# Mutating a nanobody against nematode profilin

The target is profilin from a nematode: MSWNDIISNNLVGSGNVSKAAILGFDGSVWAKSDNFNVSVEEAVAAGKCFTQLDALLGTGLRLEGQKYLVLNADEDRIIGKQGASGFFIYKTSKAVIISIYEQGLQPEMCSKTTGALADYFKSIGY

The starting nanobody, numbered sequentially along its chain: EVQLVESGGGLVQAGGSLRLSCVASGIIRLTGLTAWYRQPPGNERDWVATIIGSETIYADSVKGRFTVSRDNAKNTLYLQMNSLEPEDTATYYCWDLQGAIWGQGTLVTVSS

Folding the sequences together gives this model.
């Protein structure tokens, strides 16, 4: 399975997502789009974010050096926003999928695209 | 309006073969990640096979017996099912990631 092809063709290539990554729960980067400059520290925090839901609403989450306010967080999905940009993080059985939308893209479509991939991962054991 | 339509289901004896088809219409092109699932009677929907580009991936229970393929010119996904067993009895669905949509399903019944 080519994780990078999934990112480029099925997330960013959908036209609904500006940047994306797939991370293990330990923060290991399974794949990311070339334009997503997430640091090691940020990847670790994002991979573990579902274990810290209450704290996350207060602290936000940093991606590419930018702090996003966490607007909503539940066991399946976390939503963040920074200006005209935002993120969705969906949990699967073994990973988290991060998508970023920027100005000009629709948040609902970014979420739908990311969620569909997360559902697929869960169905195949990931 | 976009649709996925499965066909080719039916009644077959154990050891037999069937070929399922899934045709996409509207704006959906079956050129990305597409998959077959099945829902046995009274059970949850289970993943069967995926095709991504030229790569194919199978659930362990069907590996070696089922083959997924597609014909981009006909916008059609196929599932060739060989050496069918009664446990393969299910409604089979196709699914497309790009459209995030399911077909209506086609029933396969494998008798002993």
């Amino acid at each position: 399975m080519s994780w990078n092809d999934i990112i480029s063709n099925n997330l960013v290539g959908s036209g609904n997502v500006s940047k994306a990554a797939i991370l293990g729960f330990d923060g290991s980067v399974w794949a990311k789009s070339d334009n997503f400059n997430v640091s090691v520290e940020e990847a670790v925090a994002a991979g573990k974010c579902f274990t810290q839901l209450d704290a996350l609403l207060g602290t936000g989450l940093r991606l590419e050096g930018q702090k996003y306010l966490v607007l909503n967080a539940d066991e399946d999905r976390i939503i963040g926003k920074q200006g005209a940009s935002g993120f969705f993080i969906y949990k699967t059985s073994k990973a988290v999928i991060i998508s970023i939308y920027e100005q000009g893209l629709q948040p609902e479509m970014c979420s739908k695209t990311t969620g569909a991939l997360a559902d697929y991962f869960k169905s195949i054991g990931y | 309006e976009v649709q996925l339509v499965e066909s080719g289901g039916g009644l077959v004896q154990a050891g037999g073969s069937l070929r399922l088809s899934c045709v996409a219409s509207g704006i959906i092109r079956l050129t990305g990640l597409t998959a077959w699932y099945r829902q046995p009677p009274g059970n949850e929907r289970d993943w069967v096979a995926t095709i991504i580009g030229s790569e194919t991936i199978y659930a362990d229970s069907v590996k070696g017996r089922f083959t997924v393929s597609r014909d981009n010119a006909k916008n059609t996904l196929y599932l060739q099912m060989n050496s069918l067993e009664p446990e393969d009895t299910a409604t089979y669905y196709c699914w497309d990631l790009q459209g995030a949509i399911w077909g209506q399903g086609t029933l396969v019944t494998v008798s002993s």

None of these binders was made or tested, and every structure and binding effect here is a prediction.

Round 1. The mutation was W95F, in CDR3, where the tryptophan lay against profilin's A116 and Y120. Modelled in complex with the target, the variant seemed a far weaker binder than the starting design, which remained the current lead. The phenylalanine made no consistent contact with profilin. Its single ring probably lacked the reach of tryptophan's two fused rings.

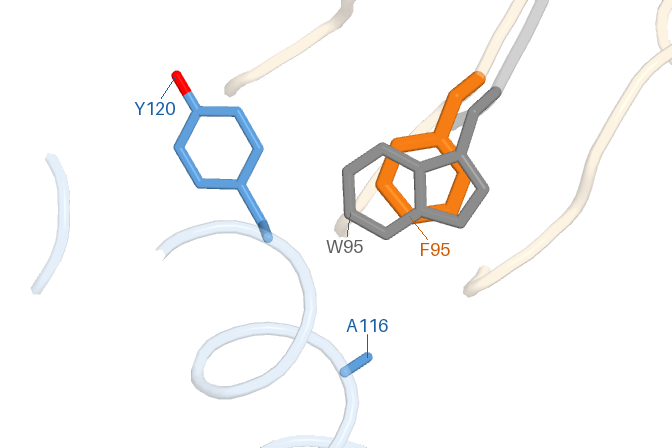
W95F beside profilin's A116 and Y120, with the old side chain gray, the new one orange and target residues blue. Throughout, dashed lines are the polar contacts of just the one model drawn; the description keeps to bonds found in a majority of the models.

Round 2. I52L+Q98R changed a CDR2 isoleucine with no lasting target contact and a CDR3 glutamine that only brushed profilin's S14. The calculations placed the pair above the current lead, and both mutations were carried forward. L52 settled against profilin's D5 and I6, and R98 hydrogen-bonded to the backbone of its N9, while the binder's I57 stopped packing against the target's M1. Either new grip on the N-terminal helix could have helped, and this round could not separate them.

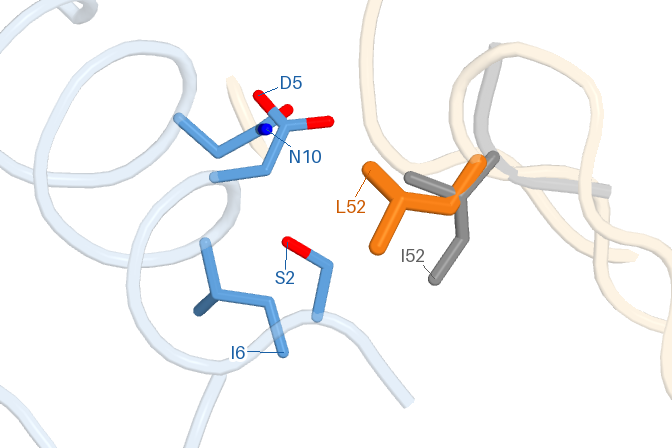
I52L near profilin's S2, D5, I6 and N10.

Round 3. Next came L33K+L52M. In CDR1, L33 rested on profilin's Y120 and made a backbone hydrogen bond to its N10, while L52 contacted the target's D5 and I6. As a result of the two mutations, much of the predicted affinity was lost. The model found no reliable way to seat the variant. Burying a charged lysine in place of leucine could be costly, though the methionine may have contributed too.

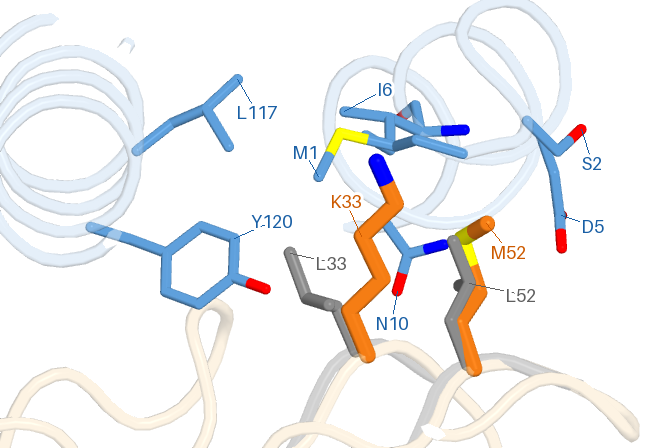
L33K+L52M laid onto the earlier design's pose, near profilin's D5, I6, N10 and Y120.

Round 4. G53A+L97A paired a CDR2 glycine that had no regular target contact with a CDR3 leucine nestled against profilin's N10, A116 and L117. Honestly, the mutant looked like a big step backward in the predictions. Its position on the target was left uncertain. Alanine at 97 would give up most of a hydrophobic contact, but replacing the flexible glycine might also have strained CDR2.

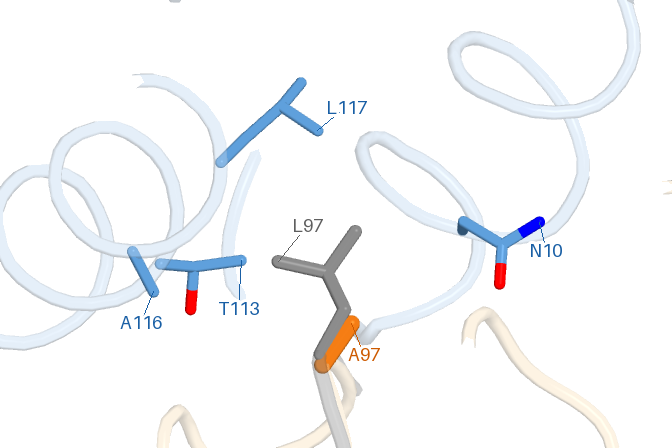
L97A laid onto the earlier design's pose, with profilin's N10, T113, A116 and L117.

Round 5. L97Y+A100F put aromatic rings at two CDR3 sites: the same leucine, and an alanine that touched profilin's K112. The modelled complex suggested a much weaker binder than the current lead. The nanobody shifted, with Y97 contacting profilin's N10, L117 and Y120 and hydrogen-bonding to the L117 backbone, while F100 found no stable partner. The binder's T50 picked up the target's I124, and L52 reached its W3 and F121, but L33 lost its bond to N10 and framework Y37 lost its hold on S123. The added bulk may have forced a poorer fit.

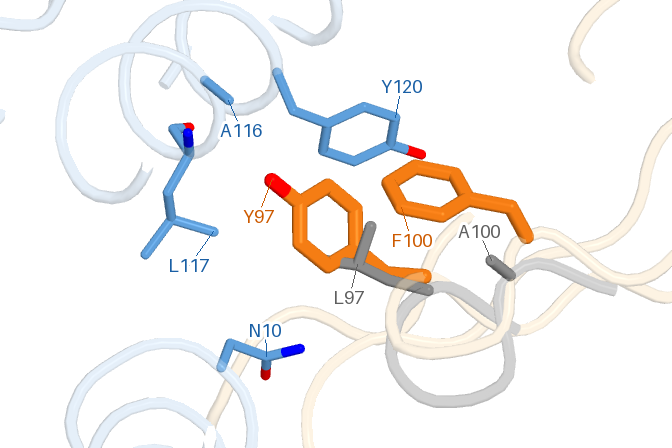
L97Y+A100F with the old binder laid onto the new pose, near profilin's N10, A116, L117 and Y120.

Round 6. G99N replaced a CDR3 glycine that had no persistent contact with profilin. Computationally, the variant ranked far below the current lead. The asparagine did not engage the target either, so the contacts offered no explanation. Glycine allows backbone angles that most residues find difficult, and the loop may have depended on that freedom.

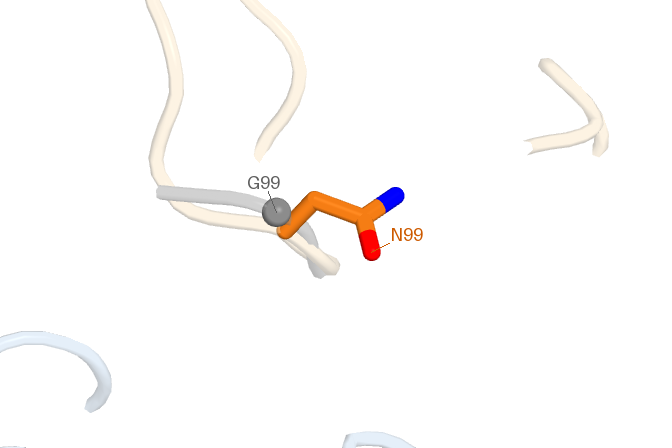
G99N, with no target residue close enough to be drawn.

Round 7. L33R changed only the CDR1 leucine that sat on profilin's Y120 and bonded to its N10 through the backbone. With this mutation, predicted affinity fell sharply. No dependable binding arrangement emerged. As with the lysine in round 3, a long, positively charged side chain seemed a poor substitute for compact hydrophobic packing, and this time no second mutation could share the blame.

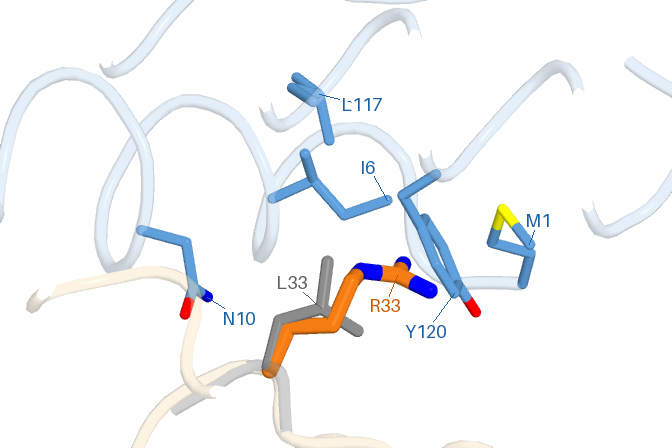
L33R laid onto the earlier design's pose, near profilin's I6, N10, L117 and Y120.

Round 8. I57E swapped out a CDR2 isoleucine that by now only grazed profilin's M1. In the model, the mutant looked like an improvement, and it became the current lead, keeping L52 and R98. The glutamate grazed M1 just as lightly, so no new contact explained the gain. A charged side chain may simply have suited a spot at the edge of the interface better than a greasy one.

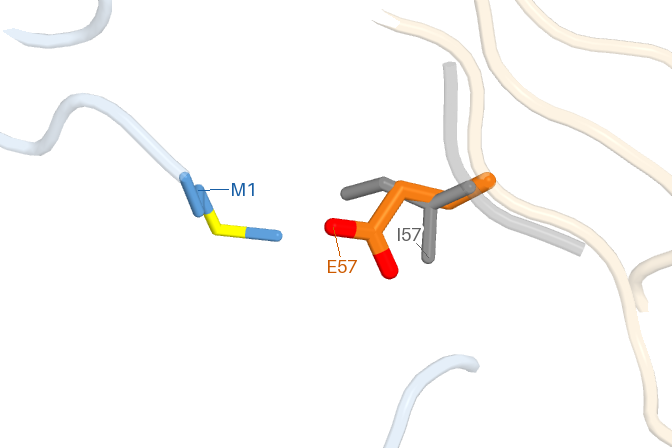
I57E beside profilin's M1.

Round 9. L97Q changed the CDR3 leucine that, in the current lead, fitted against profilin's N10, T113, A116 and L117. Modelled with the target, this variant appeared to bind far more weakly. Yet the glutamine still touched A116 and L117, and it added hydrogen bonds to the N10 side chain and the backbones of N10 and T113. Those bonds probably did not repay the cost of pulling an amide out of water and into a site suited to leucine.

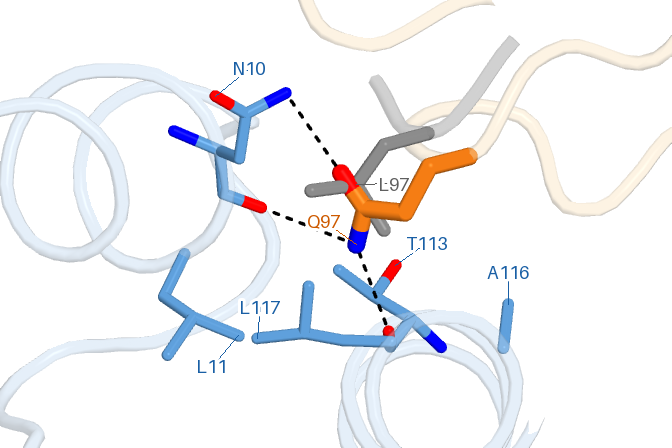
L97Q among profilin's N10, L11, T113, A116 and L117.

Round 10. W95L+R98Y altered two CDR3 residues, the tryptophan lying on profilin's A116 and Y120 and the arginine bonded to its N9 backbone. The prediction put the pair well beneath the current lead. The variant could not be placed on the target with any certainty. Shrinking residue 95 was a plausible cause, given round 1, but this pair alone could not assign responsibility.

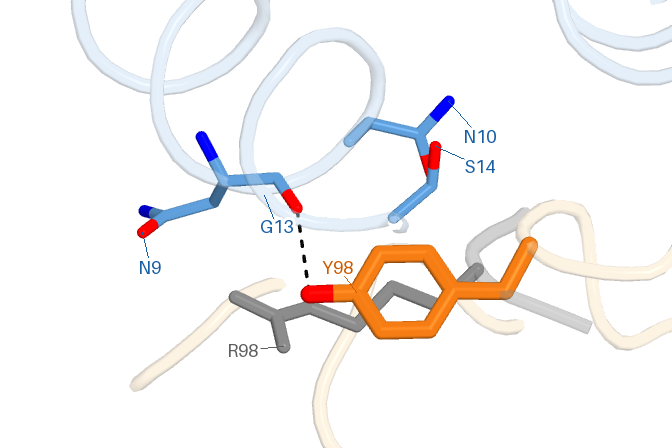
R98Y near profilin's N9, N10, G13 and S14.

Round 11. L33F+L52F turned two leucines into phenylalanines. L33 had its usual contacts with profilin's Y120 and N10, while L52 now only skimmed the target's D5, I6 and N10. Together the mutations lowered the expected affinity. F33 packed against I6, N10 and Y120 without the backbone hydrogen bond, and F52 against I6. The binder's W47 gained contact with profilin's Y120, R98 traded its N9 bond for a backbone bond involving the target's N16, and E55 came close to profilin's D5. That meeting of negative charges, or the disturbed hydrogen bonds, may have outweighed the extra packing.

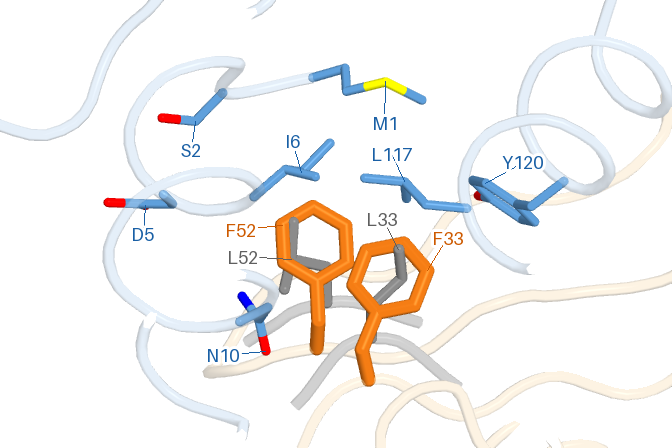
L33F+L52F near profilin's D5, I6, N10, L117 and Y120.

Round 12. R98Y was tried by itself, replacing the arginine that bonded to profilin's N9 backbone. On the predictions, it looked like a step backward. The tyrosine kept that bond and lay against the target's N10, G13 and S14, while the binder's E55 gained a bond to the M1 backbone of profilin. These contacts did not explain the decline, though arginine might suit this polar patch better. The loss was milder than in round 10, suggesting that W95L had added damage there.

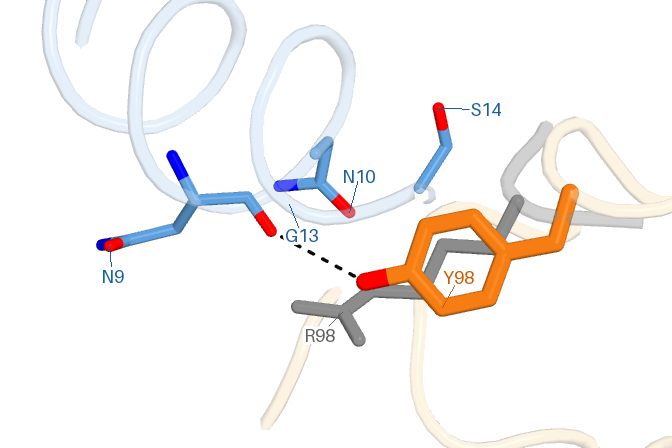
R98Y alongside profilin's N9, N10, G13 and S14.

Round 13. L33I exchanged the CDR1 leucine, with its contacts to profilin's Y120 and N10, for its isomer. In the modelled complex, the variant came across as a far weaker binder. The isoleucine retained both interactions and also packed against the target's I6 and N10, so nothing obvious was missing. Isoleucine branches closer to the backbone, and the site may have needed leucine's particular shape as well as its hydrophobicity.

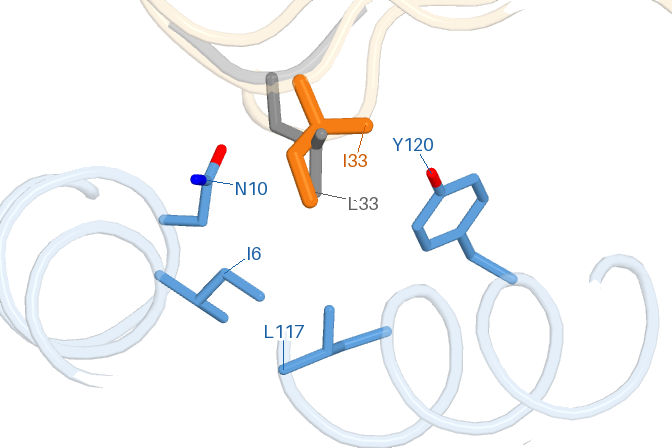
I33 in place of L33, near profilin's I6, N10, L117 and Y120.

Round 14. T50L replaced a CDR2 threonine that both leaned on profilin's Y120 and hydrogen-bonded to it. The calculations ranked this mutant far behind the current lead. They produced no convincing docked arrangement. Leucine is larger than threonine and its side chain cannot hydrogen-bond, so it may have crowded the tyrosine while depriving it of a polar partner.

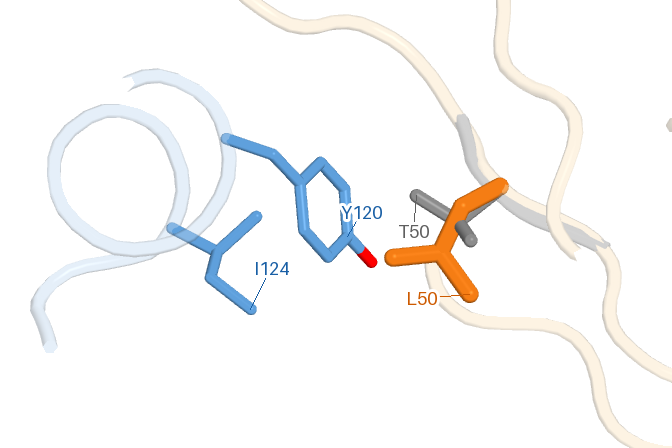
T50L laid onto the earlier design's pose, beside profilin's Y120 and I124.

Round 15. T50D put aspartate in place of the same threonine, the hydrogen-bonding partner of profilin's Y120. Predicted affinity dropped as a result, though less than with leucine. D50 preserved both the bond and the packing, and the binder's R98 gained a bond to the backbone of the target's G13. Keeping a polar partner for Y120 probably limited the harm, but a partly buried charge may have been less comfortable than a neutral hydroxyl.

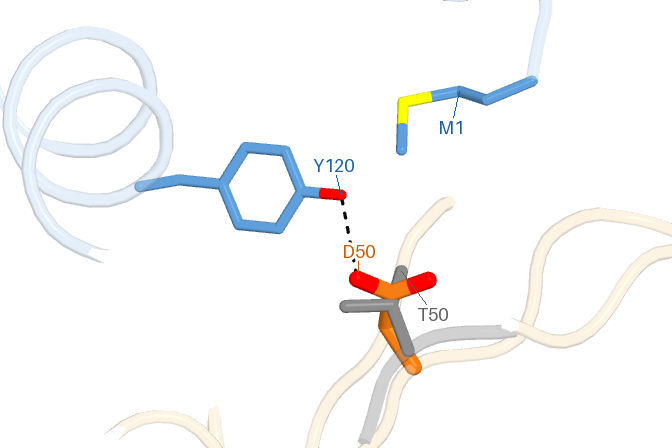
T50D near profilin's M1 and Y120.

Round 16. W95Y+L97Y placed tyrosines at two CDR3 positions, where W95 covered profilin's A116 and Y120 and L97 met its N10, T113, A116 and L117. Frankly, the computed result looked like a major setback. The model could not settle on a binding position. Neither mutation was tried alone, but both sites had appeared sensitive earlier, and tyrosine would match neither tryptophan's breadth nor leucine's compact shape.

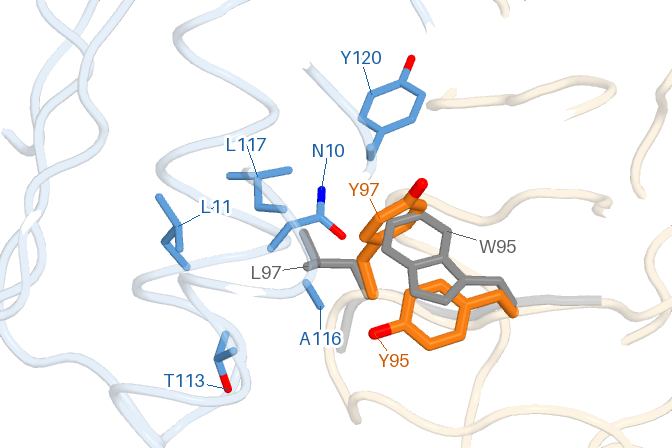
W95Y+L97Y near profilin's N10, T113, A116, L117 and Y120.

Round 17. L52T changed the CDR2 leucine that made only glancing contact with profilin's D5, I6 and N10. Modelled against the target, the variant seemed about equally good as a binder, and the current lead stayed in place. The threonine touched profilin's M1 and hydrogen-bonded to its N10. One modest set of contacts had apparently been traded for another.

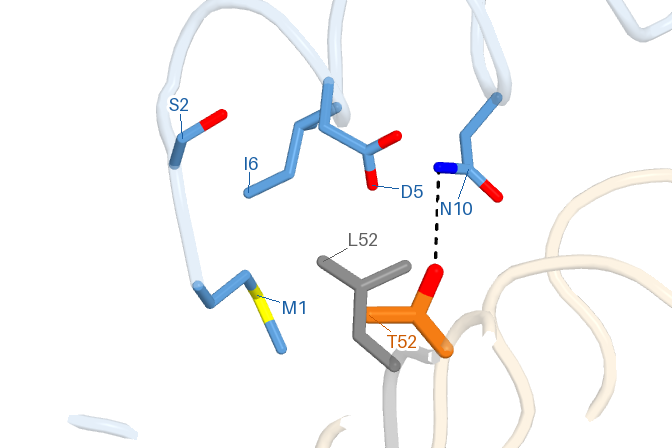
L52T near profilin's M1, S2, D5, I6 and N10.

The best design overall came from round 8 and carried I52L+I57E+Q98R. It was predicted to bind far better than the starting nanobody, with a confidently modelled interface.

Its sequence: EVQLVESGGGLVQAGGSLRLSCVASGIIRLTGLTAWYRQPPGNERDWVATILGSETEYADSVKGRFTVSRDNAKNTLYLQMNSLEPEDTATYYCWDLRGAIWGQGTLVTVSS

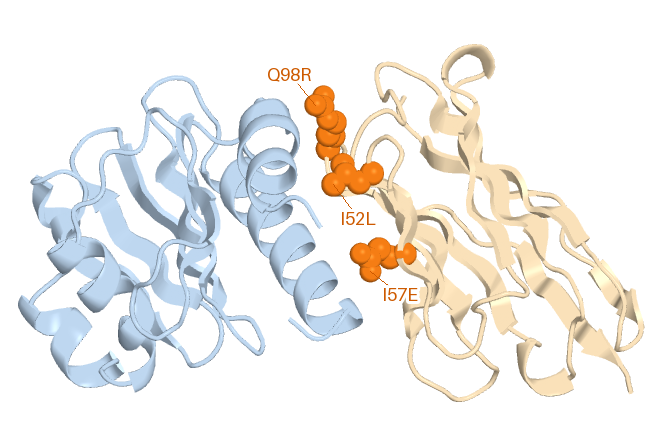
The final complex, with profilin pale blue, the nanobody pale orange and the side chains that differ from the start as orange spheres.

Against this profilin, the predictions favor a binder that holds the C-terminal helix, especially around Y120, while reaching N9 and N10 on the N-terminal helix. The central binder positions call for a broad tryptophan at 95 over the target's A116 and Y120, leucine at 97 against N10, T113, A116 and L117, leucine at 33 beside Y120, and a small, neutral hydrogen-bonding threonine at 50. The binder's framework Y37 and W47 cover profilin's S123 and I124, though neither was varied. Its A100 touches the target's K112 and was changed only as part of a pair.

Toward the edges, the models prefer arginine to tyrosine at binder position 98, glutamate to isoleucine at 57 and glycine to asparagine at 99, while 52 accepts leucine or threonine. They argue against shrinking W95, putting charge at 33 or 50, making 97 polar, or assuming that a near twin such as isoleucine can stand in for L33. Extra rings and hydrogen bonds repeatedly failed to raise predicted affinity when they replaced a side chain that already fitted.